Researcher: The target is the addiction module toxin RelE from the Microgenomates group.

Target sequence: MYYVAASGHIPVADFLNAAGPKIKSKALRILMHVEEYGLHAVISHIKKLSGTPIWEIRILGTDSVRILFITEIDKHVLLLHAFYKKTQKTPAKDIAVALNRLDEYRGRT

Starting binder: MKTVSVTITLNGKTYTVAMPVSKADVATDEGVDYVFADLSLDLADKVKASGVSKADMYKAFKLILAARANFDKQVEEVRQ

Predicted starting complex, target first:
């Protein structure tokens, strides 16, 4: 499931469409495995970010991509933020974007 | 440039995937993790395409993770 902004924009979908067919295809393959089999099917592609409820999907390519998400139930994920990896560590700014979107999502009435 | 591979045997059938890598691709532990992750995804797709059951796919995922040790030996040869 994609996070949808109040404006109707879908940040992760927009990012993947712009990233090109090779990265988009790999991301969709990973997500299809999660939907069918759960997170253990893609354990080599994901990492839990310490001190947060956020998980990270890691996609290797010419420009490496990271997708930040949360899960409440094994096969149900909310895709919050995507970005190109520029450094070894996940930048604090990208974690903050994902957490702000999560807080906004959970505050909806 | 060398080739690294991941191989599993499930129900008597052997499945293998391989890719070329340079020393740069495997210079860091993070890079090694990414190469293994890509091979794991391709291998899982290959096993699924052979028409095995969902229960066998869960077995395949476990076998793929266990294959990391042999993959690591191949990486050490590339790093030399």
């Amino acid at each position: 499931m994609y996070y949808v902004a109040a404006s109707g924009h879908i940040p992760v979908a927009d990012f993947l469409n712009a990233a090109g067919p090779k990265i988009k295809s790999k991301a969709l393959r990973i997500l299809m495995h999660v939907e069918e089999y759960g997170l253990h099917a893609v354990i080599s592609h994901i990492k839990k970010l310490s001190g947060t409820p956020i998980w990270e999907i890691r996609i290797l390519g010419t420009d490496s991509v990271r997708i930040l998400f949360i899960t409440e139930i094994d096969k149900h994920v909310l895709l919050l933020h995507a970005f190109y990896k520029k450094t070894q560590k996940t930048p604090a700014k990208d974690i903050a974007v994902a957490l702000n979107r999560l807080d906004e999502y959970r505050g909806r009435t | 440039m060398k080739t690294v591979s991941v191989t599993i045997t499930l129900n008597g059938k052997t499945y293998t995937v391989a890719m070329p890598v340079s020393k740069a691709d495997v210079a860091t532990d993070e890079g090694v993790d990414y190469v293994f992750a890509d091979l794991s995804l391709d291998l899982a797709d290959k096993v699924k395409a052979s028409g095995v059951s969902k229960a066998d796919m869960y077995k395949a995922f476990k076998l793929i993770l266990a294959a990391r040790a042999n993959f690591d030996k191949q990486v050490e040869e590339v790093r030399q």

All structures and effects on binding discussed here are computed, not measured.

What happens with A37N and K54W in the binder?

Modeller: Predicted affinity falls sharply. Binder Ala37, in helix 2, sits against target Ser44 and His45, while Lys54, in helix 3, contacts target Tyr37 and the Glu36 backbone. The variant has no reliable docked structure, so neither substitution can be singled out.

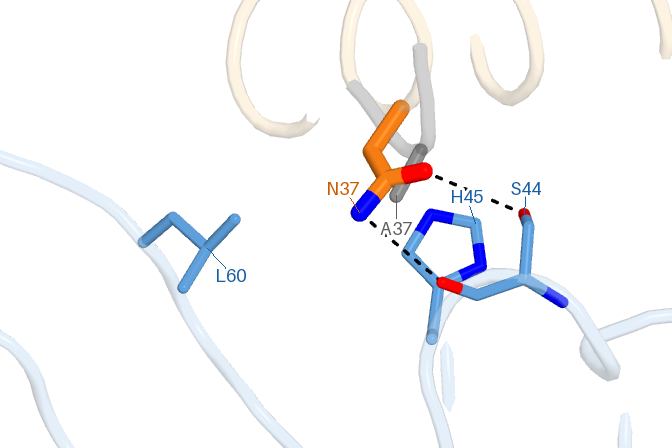
A37N, with the old side chain gray, the new one orange, and target Ser44, His45 and Leu60 blue. Only one of the repeated predictions is pictured each time, with dashes for its possible hydrogen bonds; the text goes by what most predictions agree on, which may be fewer bonds.

Researcher: What about E30L with K48H, both in helix 2?

Modeller: The pair is predicted to weaken binding. Binder Glu30 forms salt bridges with target Arg58, Arg66 and Lys85, and binder Lys48 with target Glu36. The replacements only graze the target, so lost charge pairing is the likely cost.

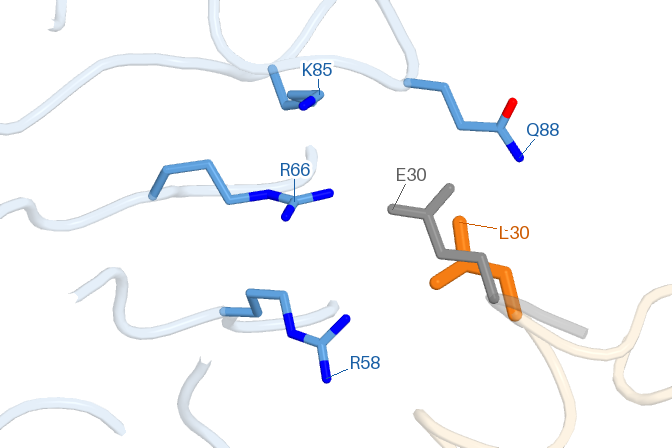
E30L beside target Arg58, Arg66, Lys85 and Gln88.

Researcher: And D38N with K48E?

Modeller: This variant badly underperforms in silico. Salt bridges to target Lys26 and Glu36 give way to hydrogen bonds with target Lys26 and Tyr37. Binder Tyr34 and Leu41 also lose contacts, and new salt bridges elsewhere apparently do not compensate.

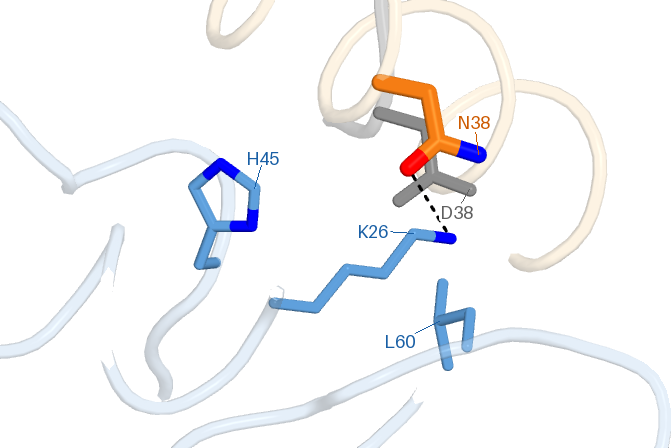
D38N with target Lys26, His45 and Leu60.

Researcher: How do A37H and Y58W fare?

Modeller: Predicted affinity is much lower. Histidine may crowd the alanine's place against target Ser44 and His45, or tryptophan may disturb packing on target Tyr37 and His40. Without a dependable model of the complex, both remain guesses.

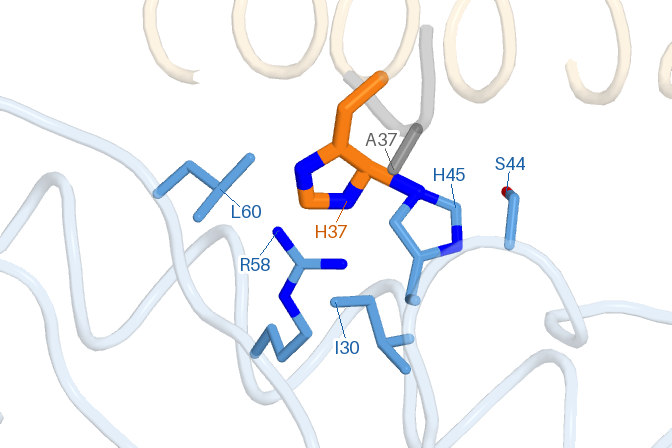
A37H among target Ile30, Ser44, His45, Arg58 and Leu60.

Researcher: What do E30D and Y58R do?

Modeller: Predicted affinity decreases. Binder Asp30 keeps its charge but loses its salt bridges, plausibly because it is shorter. Binder position 58 trades aromatic packing for a positive charge near target Lys75, which may repel it.

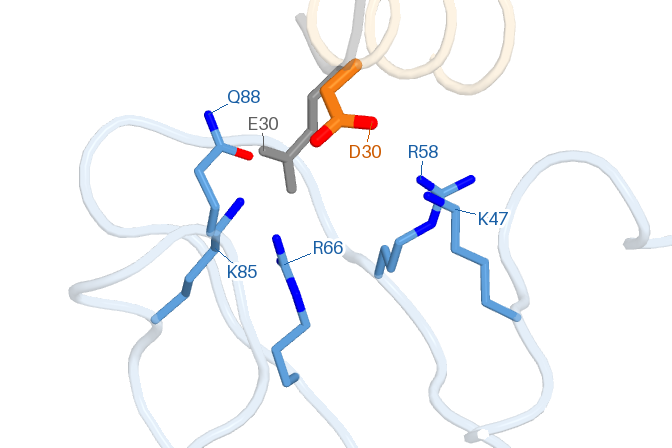
E30D near target Lys47, Arg58, Arg66, Lys85 and Gln88.

Researcher: What about A44S with K62D?

Modeller: Together they are predicted to strengthen binding, and both enter the parent sequence. In binder helix 3, Lys62 has no stable partner, whereas Asp62 hydrogen-bonds to target His40, although binder Tyr58 stops packing there. That bond may explain the gain, since binder Ser44, like alanine, only brushes target His33, but the effects are not separated.

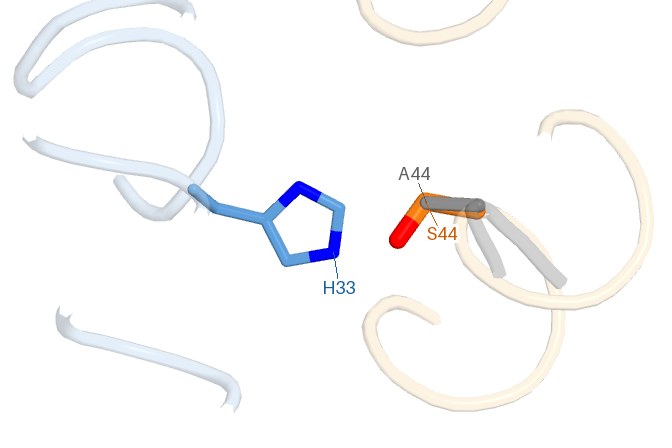
A44S next to target His33.

Researcher: And L41V with L65T?

Modeller: Predicted affinity drops steeply, and no trustworthy binding arrangement emerges. Binder Leu41 nestles against target Arg29, Ile30 and His45, and binder Leu65 against target Ile43. Shorter, beta-branched residues may both reach less far and suit the helices less well.

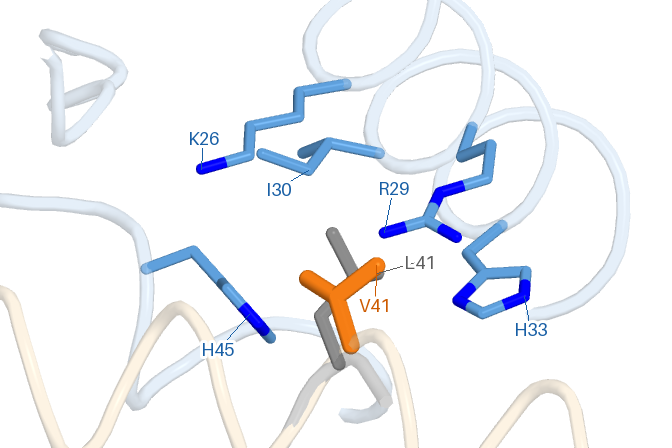
L41V with target Lys26, Arg29, Ile30, His33 and His45.

Researcher: How do Y34D and K59R compare?

Modeller: The variant outperforms the parent sequence in silico and replaces it. Binder Tyr34 lies against target Arg58 and Leu60 and hydrogen-bonds to target Arg66; Asp34 instead forms salt bridges with both arginines. An acid plausibly suits this basic patch. Binder position 59 makes no lasting contact either way, though it could still contribute.

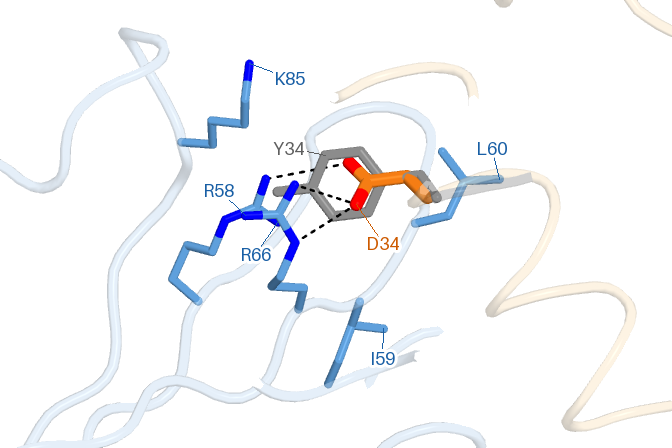
Y34D beside target Arg58, Ile59, Leu60, Arg66 and Lys85.

Researcher: What follows from E30R and K48N?

Modeller: They are predicted to weaken binding greatly. Binder Arg30 hydrogen-bonds to target Gln88 but brings a probably repulsive charge near target Arg58 and Arg66. Binder Asn48 exchanges the salt bridge to target Glu36 for a hydrogen bond to target Tyr37.

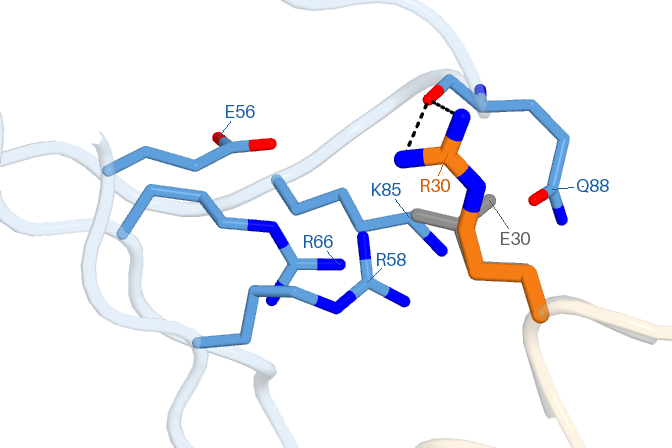
E30R among target Glu56, Arg58, Arg66, Lys85 and Gln88.

Researcher: And A37S with A67K?

Modeller: Predicted affinity is far lower. Binder Ser37 adds a hydrogen bond to target His45 and shifts its packing from target Ser44 to Arg58, while binder Glu30 stops packing on that arginine and nears target Glu56. Binder position 67 stays unengaged. These contacts do not readily explain so large a loss.

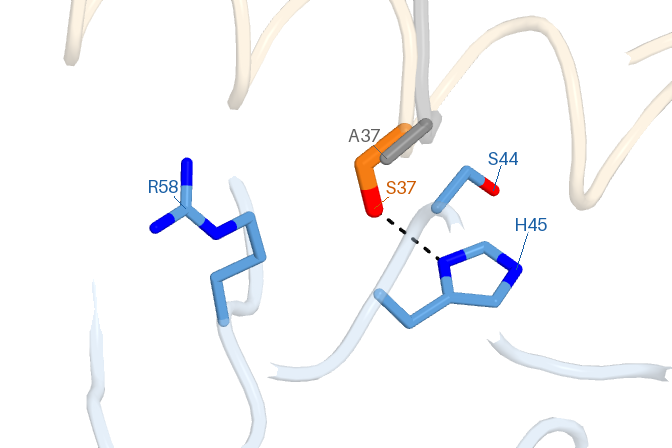
A37S with target Ser44, His45 and Arg58.

Researcher: What about F36H and S40L in helix 2?

Modeller: The pair strongly underperforms in silico. Both original residues only skim target Ser44; binder His36 now hydrogen-bonds to it, and Leu40 grazes target Ala41. The cost may be indirect, as binder Asp34 loses its bridge to target Arg66 and binder Glu30 loses some packing.

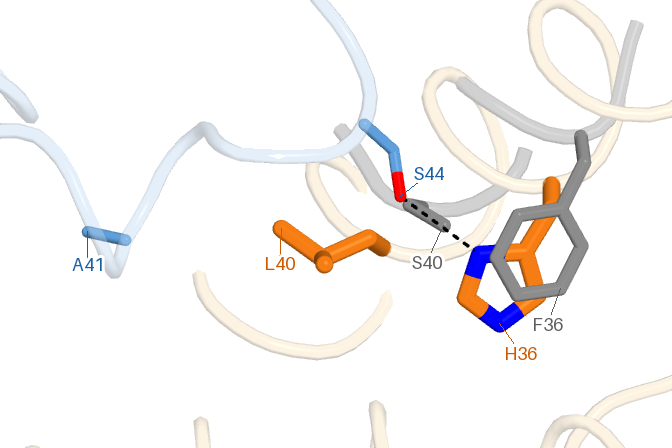
F36H and S40L near target Ala41 and Ser44.

Researcher: How does V35E with F36L do?

Modeller: Predicted affinity decreases greatly. Contact with target Leu60 and Ser44 is marginal before and after. However, binder Glu30 loses its salt bridge and packing with target Arg58, suggesting that peripheral substitutions can unsettle the interface.

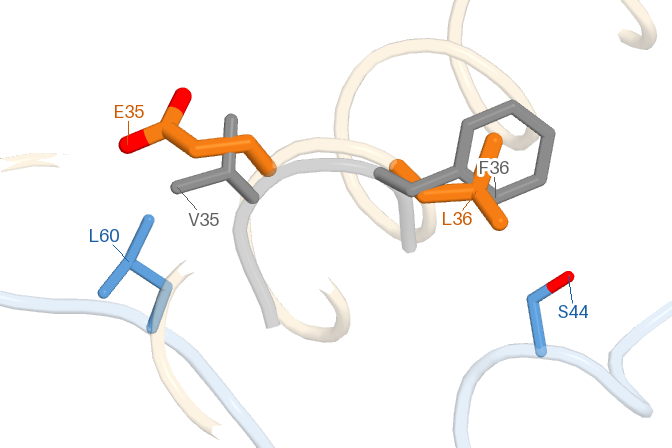
V35E and F36L beside target Ser44 and Leu60.

Researcher: And the reversions D34Y and S44A?

Modeller: Predicted affinity is lower. Binder Tyr34 recovers its earlier contacts at the expense of the arginine salt bridges, and Ala44 lacks the hydrogen bond to target His33 that serine makes in the current parent sequence. Either loss could matter.

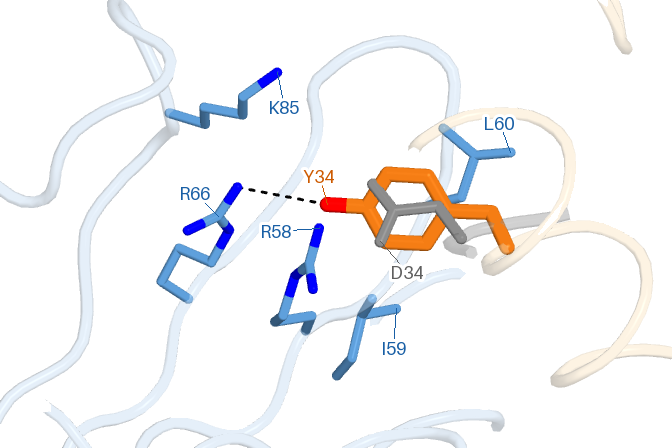
D34Y with target Arg58, Ile59, Leu60, Arg66 and Lys85.

Researcher: What happens with D34N and L65D?

Modeller: They are predicted to weaken binding severely. The binder's neutral Asn34 rests on target Leu60 without bridging the arginines, and its Asp65 only brushes target Ile43, where leucine packs. Charge pairing and hydrophobic contact probably both suffer.

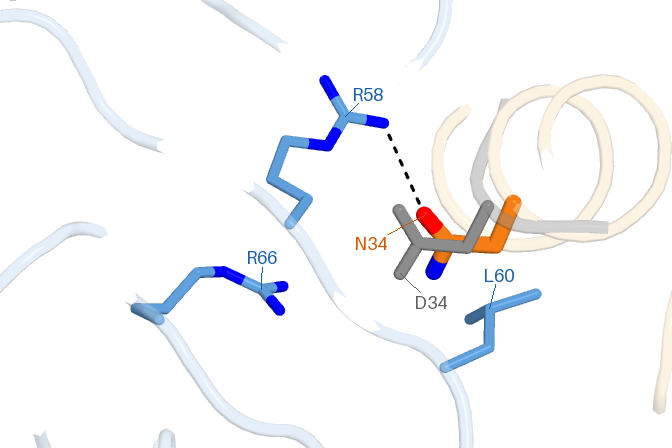
D34N near target Arg58, Leu60 and Arg66.

Researcher: What about F36L with L41N?

Modeller: This variant underperforms by a wide margin in silico. Binder Asn41 keeps contact with target His45 but gives up target Lys26, Arg29 and Ile30, suggesting that a small polar group cannot cover this surface. Binder position 36 loses its faint contact with target Ser44.

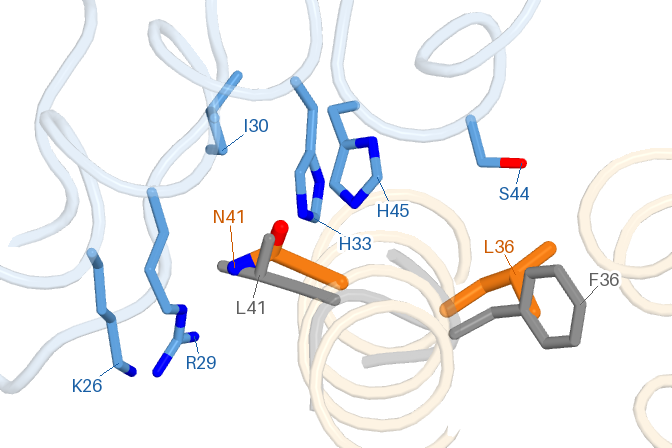
L41N and F36L with target Lys26, Arg29, Ile30, His33, Ser44 and His45.

Researcher: And E30S with L41W?

Modeller: Predicted affinity falls a long way. Binder Ser30 makes hydrogen bonds in place of salt bridges. Binder Trp41 reaches target His33 and Val42 instead of Lys26 and Arg29, and its bulk may explain why binder Asp42 loses its bridge to target Arg29.

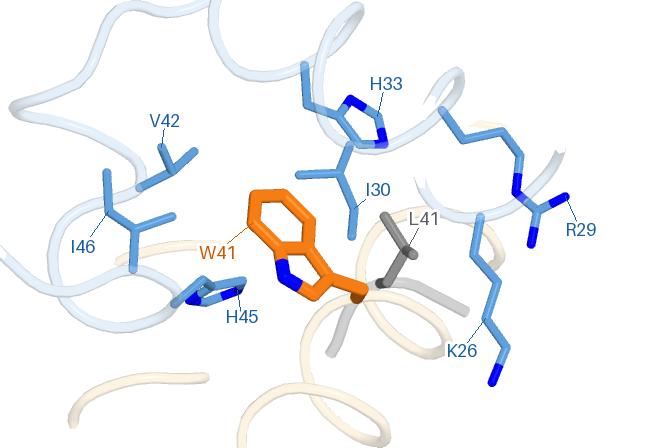
L41W among target Lys26, Arg29, Ile30, His33, Val42, His45 and Ile46.

Researcher: How do A37R and D62R fare?

Modeller: Predicted affinity is much lower. Binder Arg37 still contacts target Ser44 and His45 but places positive charge beside target Arg58, perhaps explaining that residue's lost bridge to binder Asp34. Binder Arg62 forfeits the hydrogen bond to target His40.

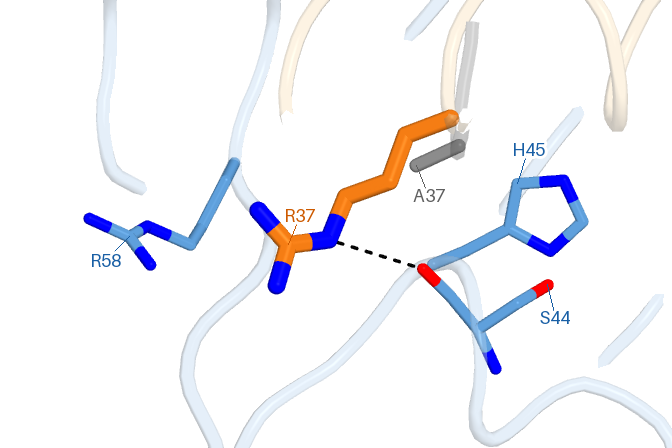
A37R beside target Ser44, His45 and Arg58.

Researcher: What do F36Y and L41K do?

Modeller: They are predicted to weaken binding drastically. Binder Phe36 is peripheral, whereas Leu41 packs centrally, including on target Ile30, where burying a charge could be costly. No credible bound structure is available to confirm this.

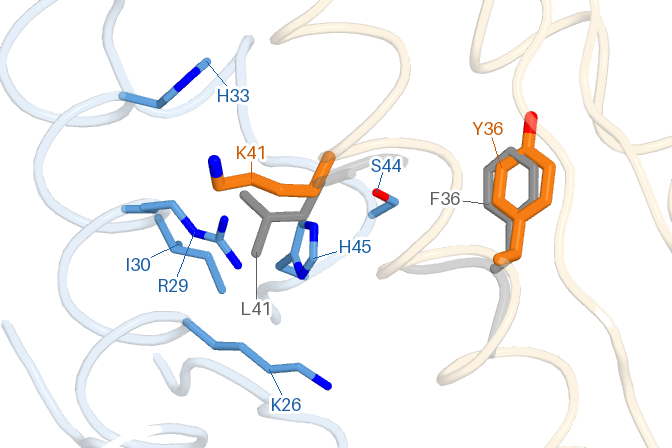
L41K and F36Y with target Lys26, Arg29, Ile30, His33, Ser44 and His45.

Researcher: Which design comes out best overall?

Modeller: The one carrying Y34D, A44S, K59R and K62D, which far outperforms the starting binder in silico.

Its sequence is: MKTVSVTITLNGKTYTVAMPVSKADVATDEGVDDVFADLSLDLSDKVKASGVSKADMYRAFDLILAARANFDKQVEEVRQ

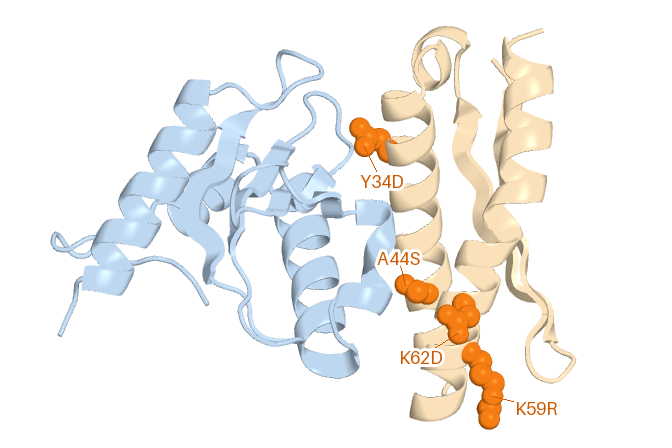
The final complex, with the target pale blue, the binder pale orange, and side chains that differ from the start as orange spheres.

Researcher: What does this target want from a binder?

Modeller: The predictions favor an acidic face on binder helix 2. Glu30 and Asp34 pair with target Arg58 and Arg66, Asp38 with target Lys26, and Asp42 and Asp45 with target Arg29. Binder Lys48 supplies the opposite charge for target Glu36. Among these charges, they favor a small alanine at 37, leucine at 41 against target Ile30 and its neighbors, and serine at 44 toward target His33.

On binder helix 3, the favored design gathers Lys54, Met57, Tyr58 and Phe61 around target Tyr37, with Asp62 hydrogen-bonding to target His40 and hydrophobic Leu65 covering target Ile43.

Because the substitutions come in pairs, individual preferences are inferences. With that caution, the predictions argue against positive charge near the target's arginines, shortening or neutralizing binder Glu30, enlarging Ala37, replacing Leu41 with smaller, bulkier or polar residues, making position 65 polar, or assuming that a peripheral residue such as Phe36 is free to change.